The target is dihydropteroate synthase from Bacillaceae.

Target sequence: MIILDPGIGFAKTAKQNLEVMNQLEQIKSLDYPVLLGTSRKRFIGQVLGTEVDERMEGTGATVCLGITKGCEIVRVHDVLPISRMAKMMDAMLQIGDQ

Starting binder sequence: EESRLTAPPPSGPNPDLAAFRPLTPERRARLERLAARLRARGATVTLADPDDPDGYSEAELPAAVFFEFVDEILEAVGGRIIIVEEQ

Predicted structure:
């Protein structure tokens, strides 16, 4: 069993992390499940100018982008708000499917 | 005007499973069968209340059990899995 993890926030600059986020479709094209671990990470704070406990919205944005690009698994701290965002994204994508 | 606070980074994942799509009866039955198998491996599993629009399914299980079953979990959920970061 292979799960692809792009390693967001590991050994990468903020710019490199943003680049990986934009390339998730290419990673997903390998047809393995993708685990996205972006929650509260430093690059979010560098973009938003926020500390770790104020990064939930930025985390949500990365999760929503990952969902549009086909990521199946997300690792987050803020389960309820992120699950609501994911549920909303899936509803929108399901209507637009085909 | 903006306030900035600091909190420690998370560590030590303990995956929780959640369904993000409304559960059809067929998918619910599939999840219940999977939940029984996960519970036999020591997992704690709570499936979403179909009447709660904010509800989601949860599981607490060792990471090794999660990765052993991940294909079956993805197939049964049909949506996204959220793993909870702790601390």
């Amino acid at each position: 069993m292979i799960i692809l993890d792009p390693g967001i926030g590991f050994a990468k600059t903020a710019k490199q992390n943003l680049e990986v986020m934009n390339q998730l479709e290419q990673i997903k094209s390998l047809d393995y499940p993708v685990l996205l671990g972006t929650s509260r990470k430093r690059f979010i704070g560098q973009v938003l100018g926020t500390e770790v406990d104020e990064r939930m919205e930025g985390t949500g944005a990365t999760v929503c982008l990952g969902i549009t690009k086909g990521c199946e698994i997300v690792r987050v701290h803020d389960v309820l708000p992120i699950s609501r965002m994911a549920k909303m994204m899936d509803a929108m994508l399901q209507i637009g499917d085909q | 005007e903006e306030s900035r606070l600091t909190a420690p980074p998370p560590s030590g994942p303990n995956p929780d499973l959640a369904a993000f799509r409304p559960l059809t009866p067929e998918r619910r039955a599939r999840l219940e069968r999977l939940a029984a198998r996960l519970r036999a491996r020591g997992a704690t599993v709570t499936l979403a209340d179909p009447d709660d629009p904010d509800g989601y399914s949860e599981a607490e299980l060792p990471a090794a059990v999660f990765f052993e079953f991940v294909d079956e979990i993805l197939e049964a959920v049909g949506g996204r899995i959220i793993i909870v970061e702790e601390q």

Every structure here is a computed model of binder and target, and every binding outcome is a prediction drawn from those models.

What does L5F+T6I+P10K do to the starting binder, where none of these residues steadily touches the target?

Prediction: Binding is improved, and this mutant becomes the running best. The new side chains make no steady contact either, but binder Y56 now rests against target S83. Any benefit is probably indirect.

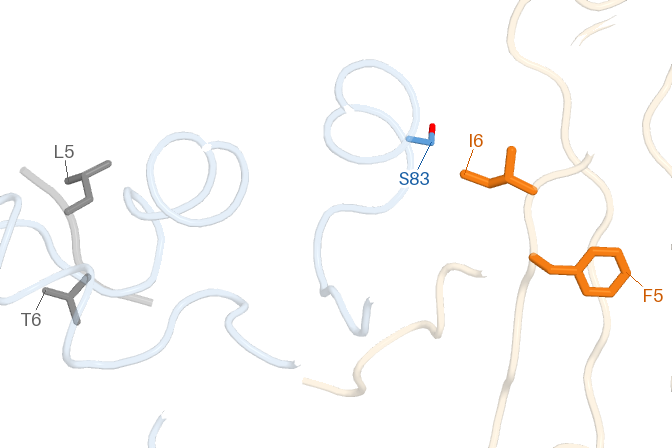
T6I and L5F near target S83, old binder overlaid on the new pose, with old side chains gray, new ones orange and target residues blue. Only one of the repeated predictions is pictured each time, with dashes for its possible hydrogen bonds; some don't hold up in repeat predictions, and the text doesn't count them.

What about K10P+E60D+D71E, where only D71 has a steady partner, target M1?

Prediction: Affinity rises, and all three mutations are kept. The longer E71 still meets M1, and the restored P10 grazes target Q94. Binder F20 and R21 gain contacts with target Q98 and Q94, respectively, which may contribute.

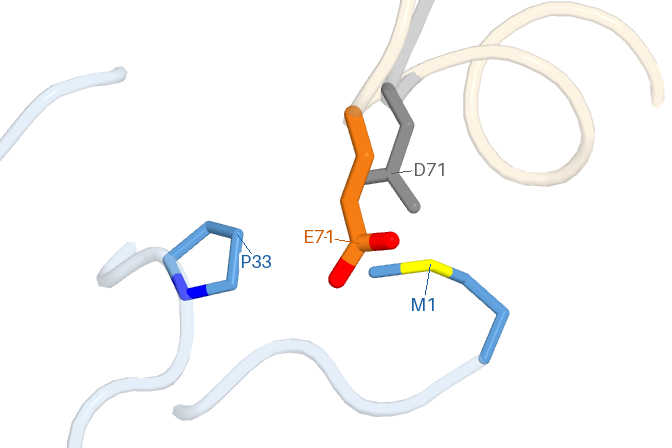
D71E with target M1 and P33.

How does E1M+F67L fare, given that E1 has no steady contact and F67 lies against target I3 and L35?

Prediction: Binding is greatly reduced. L67 only brushes target M1 and I3, the binder shifts, and its R80 and I81 lose hydrogen bonds to target C71 and E72. The shift may explain the loss, but neither mutation is isolated.

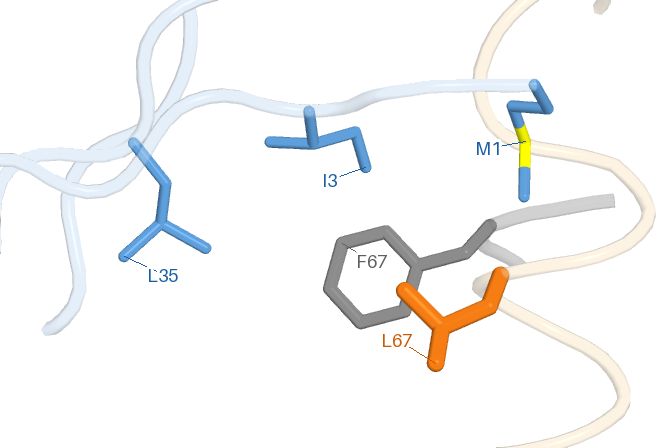
F67L with target M1, I3 and L35.

S11 grazes target K87, F20 contacts target I95 and Q98, and E71 meets target M1. What follows from S11D+F20L+E71D?

Prediction: The combination is expected to hurt. L20 keeps I95 but loses Q98, including a backbone hydrogen bond. D11 has no steady partner, while D71 retains M1. Binder E85 also loses its salt bridge to target R75, a possible cost.

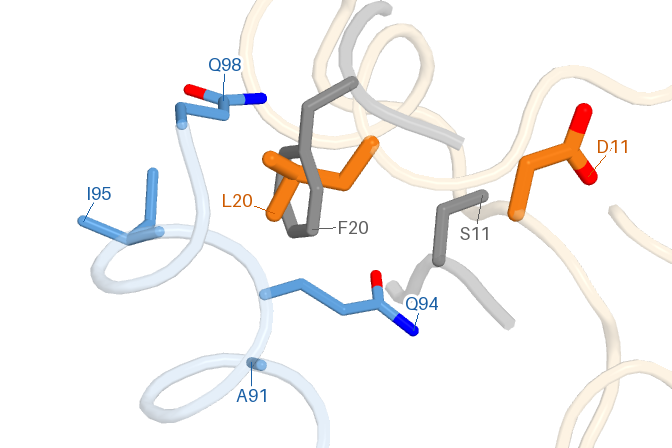
F20L and S11D with target A91, Q94, I95 and Q98.

What happens with F5I+F20L, pairing the same replacement beside target I95 and Q98 with one at a position lacking steady contact?

Prediction: Binding is essentially unchanged, so the running best stays. L20 sits against target Q94 and I95. Leucine seems tolerated here, which points toward S11D or E71D in the previous mutant.

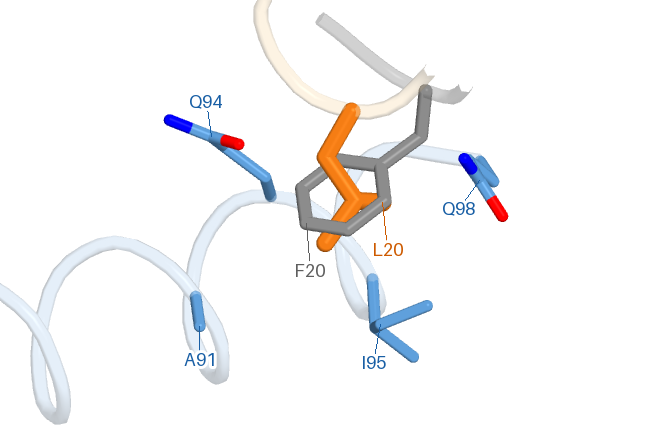
F20L with target A91, Q94, I95 and Q98.

P53 brushes target K87, L74 covers target P33 and E72, and E85 lies along target R75, V76 and H77. What does P53E+L74N+E85T do?

Prediction: Affinity falls sharply, and the binder cannot be placed reliably. Asparagine removes a hydrophobic side chain and threonine cannot form the R75 salt bridge, so either could be responsible.

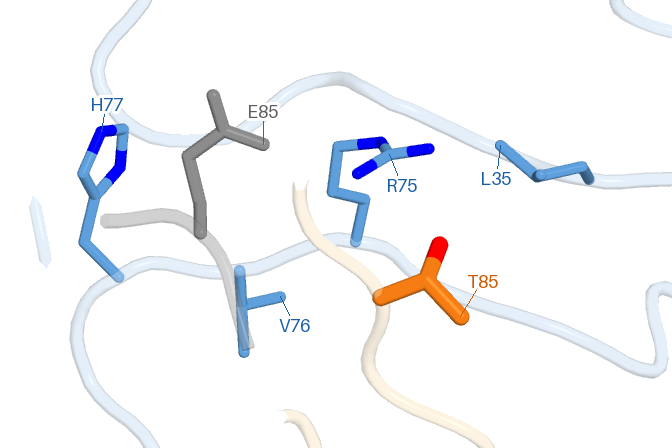
E85T laid onto the earlier pose, with target L35, R75, V76 and H77.

P13 has no steady contact. R80 touches target I67, hydrogen-bonds to target C71 and forms a salt bridge with target D90, while I81 rests on target I73. How does P13F+R80K+I81V compare?

Prediction: It is expected to reduce affinity greatly. K80 keeps the salt bridge but loses the C71 bond. V81 keeps backbone bonds to target E72 and V74 but loses I73. Preserving charge and backbone pairing may not be enough.

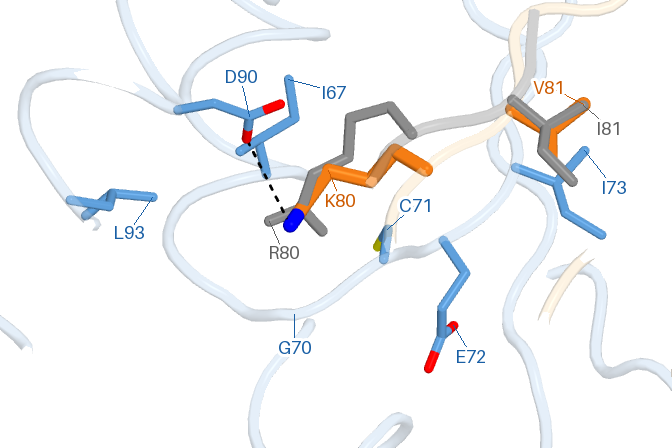
R80K and I81V with target I67, C71, E72, I73 and D90.

What comes of R21Y+E71Q+L74F, where R21 meets target Q94, E71 target M1, and L74 target P33 and E72?

Prediction: Binding is strongly reduced. Y21 reaches target D90 and A91, hydrogen-bonding to the latter's backbone, but Q71 scarcely reaches M1 and F74 loses P33. The helix's poorer fit may outweigh the new bond.

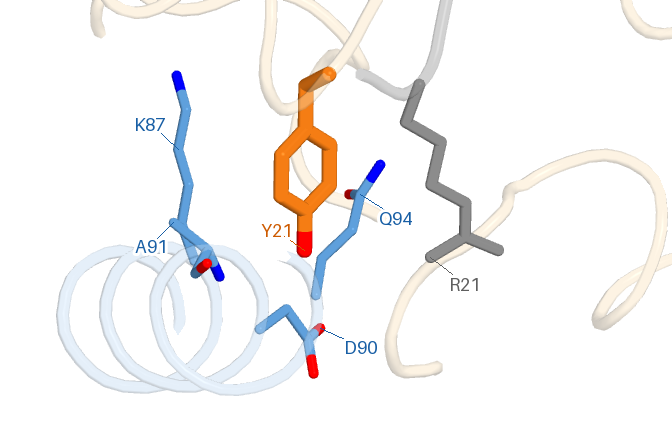
R21Y with target K87, D90, A91 and Q94.

Binder R21 touches target Q94, binder I82 target V74 and S83, and binder I83 target L35, I73 and R75. What is the effect of R21D+I82M+I83V?

Prediction: Affinity drops steeply. M82 adds target V76 and I82, but the shorter V83 loses L35 and I73, and D21 has no steady partner. Lost hydrophobic coverage could matter, as could an aspartate near target D90.

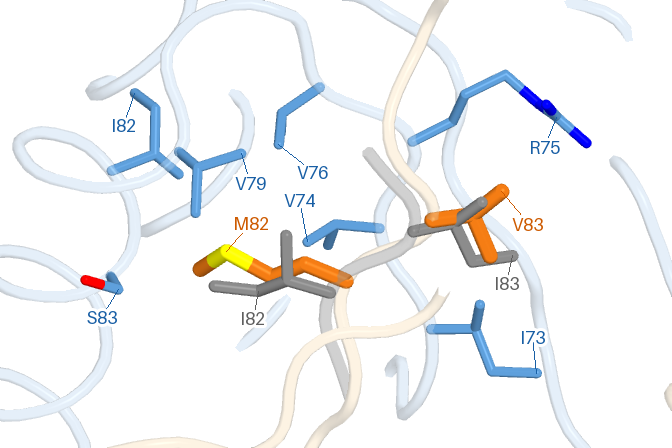
I83V and I82M with target I73, V74, R75, V76, I82 and S83.

S3 has no steady contact, and F67 still lies against target I3 and L35. What does S3I+F67L bring?

Prediction: The pair is expected to enhance affinity and becomes the running best. L67 sits against target M1 and I3, and binder F66 joins it on target I3. The new isoleucine makes no steady contact. Since F67L fared badly alongside E1M, its effect appears to depend on context.

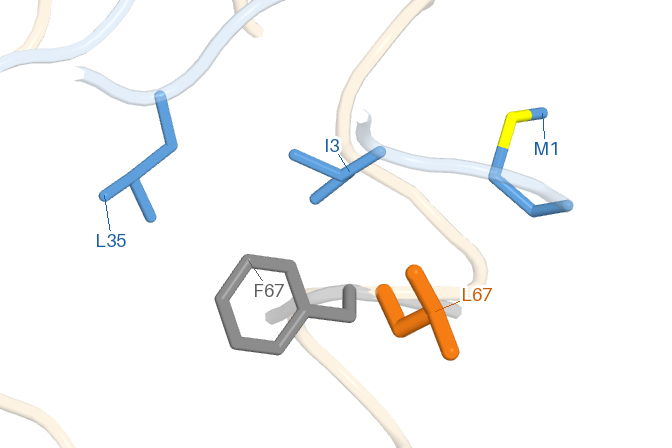
F67L with target M1, I3 and L35.

What about E71L+E85H, with E71 against target M1 and P33, and E85 forming its salt bridge to target R75?

Prediction: Binding is greatly reduced, with no dependable placement of the binder. Two negative charges disappear, and mostly neutral histidine is probably a poor partner for R75.

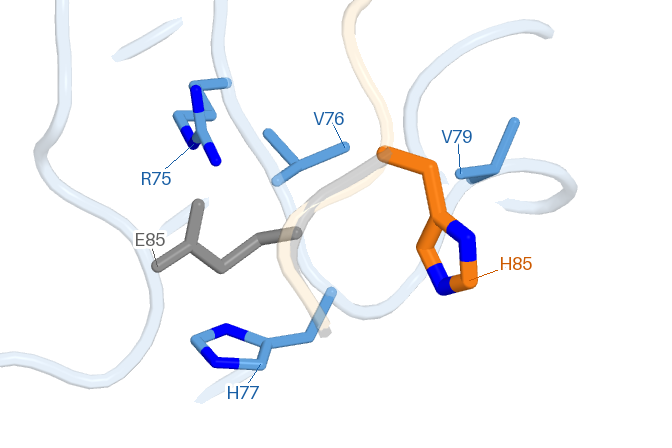
E85H with target R75, V76, H77 and V79.

How does E2R+G78S fare, where E2 has no steady contact and G78 only skims target Q94?

Prediction: It is expected to help, and both mutations are carried forward. Neither new residue steadily touches the target, but the binder's terminal strand sits one residue out of its former register. I82 now pairs with target E72 and V74, and E86 takes over target R75. Serine, less flexible than glycine, may favor this arrangement by reshaping the preceding loop.

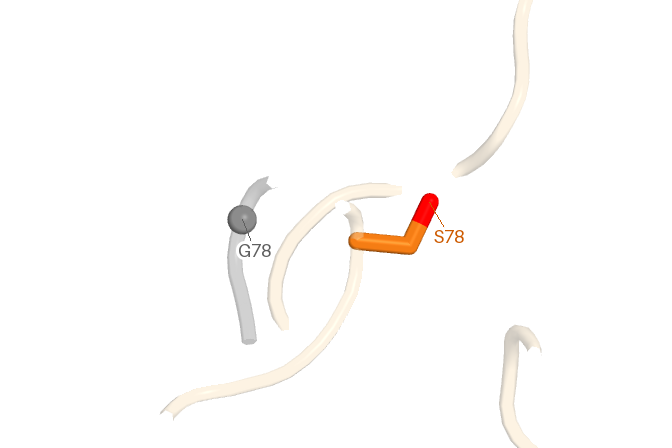
G78S, with no target residue close enough to draw.

Binder I82 also rests on target I73, while P53 and Q87 graze target K87 and H77, respectively. What does P53D+I82W+Q87T do?

Prediction: Affinity falls markedly. T87 settles against H77 and D53 has no steady contact. W82 touches many target residues, including V63, V79 and A86, but loses I73 and its backbone pairing. The large ring may displace the strand.

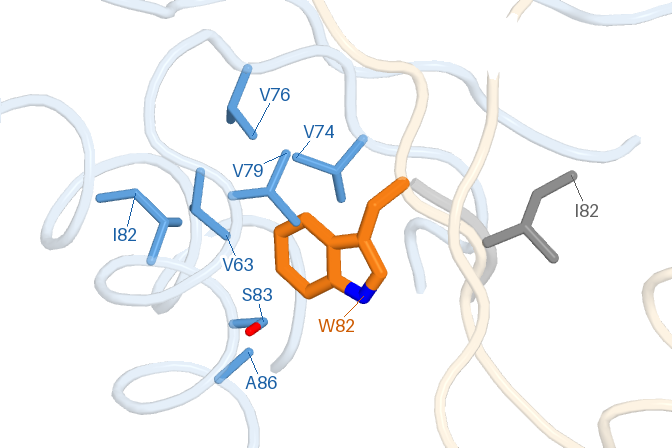
I82W with target V63, V74, V76, V79 and A86, old binder overlaid on the new pose.

P8 brushes target S83 and A86, E85 touches target V79, and E86 binds along target R75, V76 and H77. What follows from P8H+E85K+E86W?

Prediction: Binding is reduced. H8 contacts target S83 and K87, but K85 has no steady partner. W86 meets target L35, giving up the R75 salt bridge and V76 backbone bond, a likely cost.

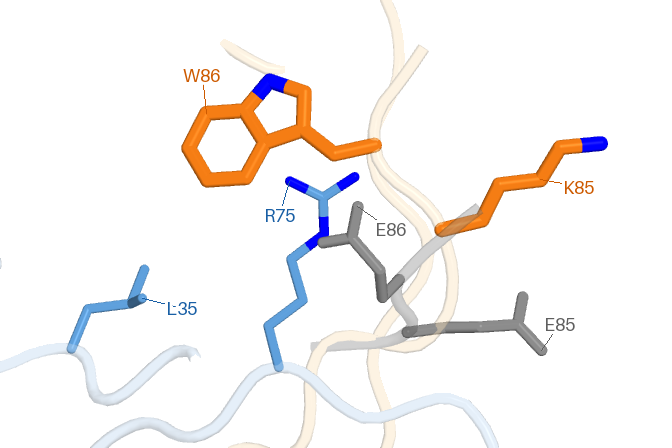
E86W and E85K with target L35 and R75, old binder overlaid on the new pose.

What happens with P10I+I82E, where P10 skims target K87 and binder I82 holds target E72, I73 and V74?

Prediction: The pair is expected to hurt badly. I10 has no steady contact. E82 hydrogen-bonds to target S83, and binder Q87 to target R40, but position 82 again loses I73 and its backbone pairing. A charge probably suits this largely hydrophobic surface poorly.

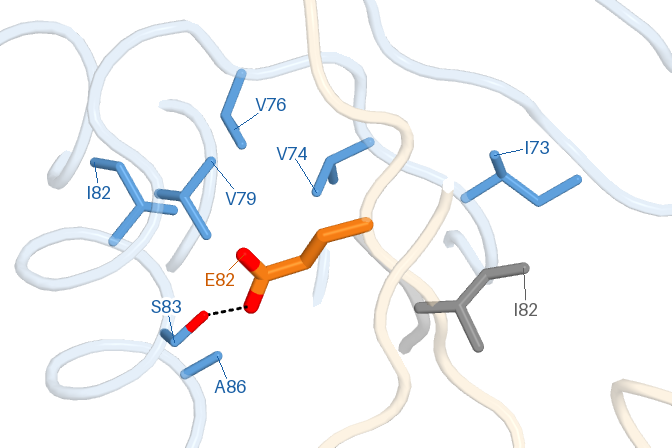
I82E with target I73, V74, V76, V79 and S83.

A18 lies against target Q94 and Q98. R80 now contacts target I67 and L93, hydrogen-bonds to target Q94, and forms salt bridges with target D90 and D97. How does A18Q+R80I compare?

Prediction: Affinity falls drastically, and no reliable complex emerges. Isoleucine cannot supply arginine's charged network, the likeliest explanation, though the larger Q18 could also interfere.

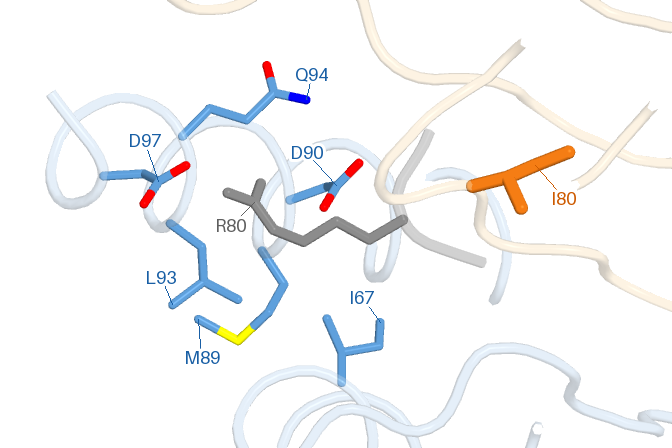
R80I with target I67, D90, L93, Q94 and D97.

What does D54Y+L67D do, given D54's salt bridge with target R84 and L67's contact with target I3?

Prediction: Binding is severely reduced. Y54 trades the salt bridge for contact and a backbone hydrogen bond with target K87. D67 loses I3, probably because aspartate is ill suited to a hydrophobic patch.

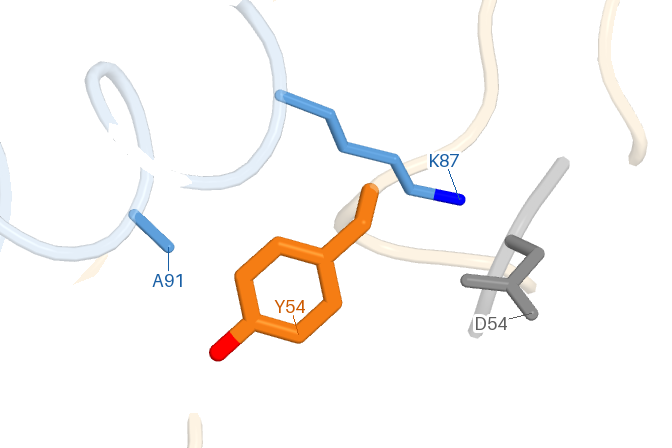
D54Y with target K87 and A91, old binder overlaid on the new pose.

The overall best is the mutant that added E2R+G78S. It carries E2R+S3I+L5F+T6I+E60D+F67L+D71E+G78S and is predicted to bind far better than the start.

Final binder sequence: ERIRFIAPPPSGPNPDLAAFRPLTPERRARLERLAARLRARGATVTLADPDDPDGYSEADLPAAVFLEFVEEILEAVSGRIIIVEEQ

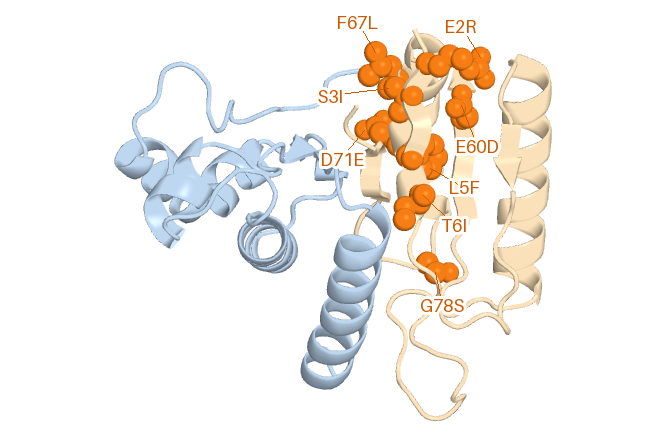
The whole final complex, target pale blue and binder pale orange, with side chains that differ from the start as orange spheres.

The predictions favor a binder strand whose backbone pairs with target E72, V74 and V76. In the final register, hydrophobic binder residues I81, I82, I83 and V84 line this stretch, with glutamate at 86 facing target R75. They also favor arginine at 80, reaching target D90 and D97. On the binder's helix, hydrophobic L67, V70 and L74 cover target M1, I3 and P33, with glutamate preferred at 71. Binder D54 adds a salt bridge to target R84.

The models argue against bulky or charged residues at 82, smaller ones along the strand, a charge at 67, and removing R80 or the acidic partner of target R75. Because the mutations always came in groups, these preferences remain inferences.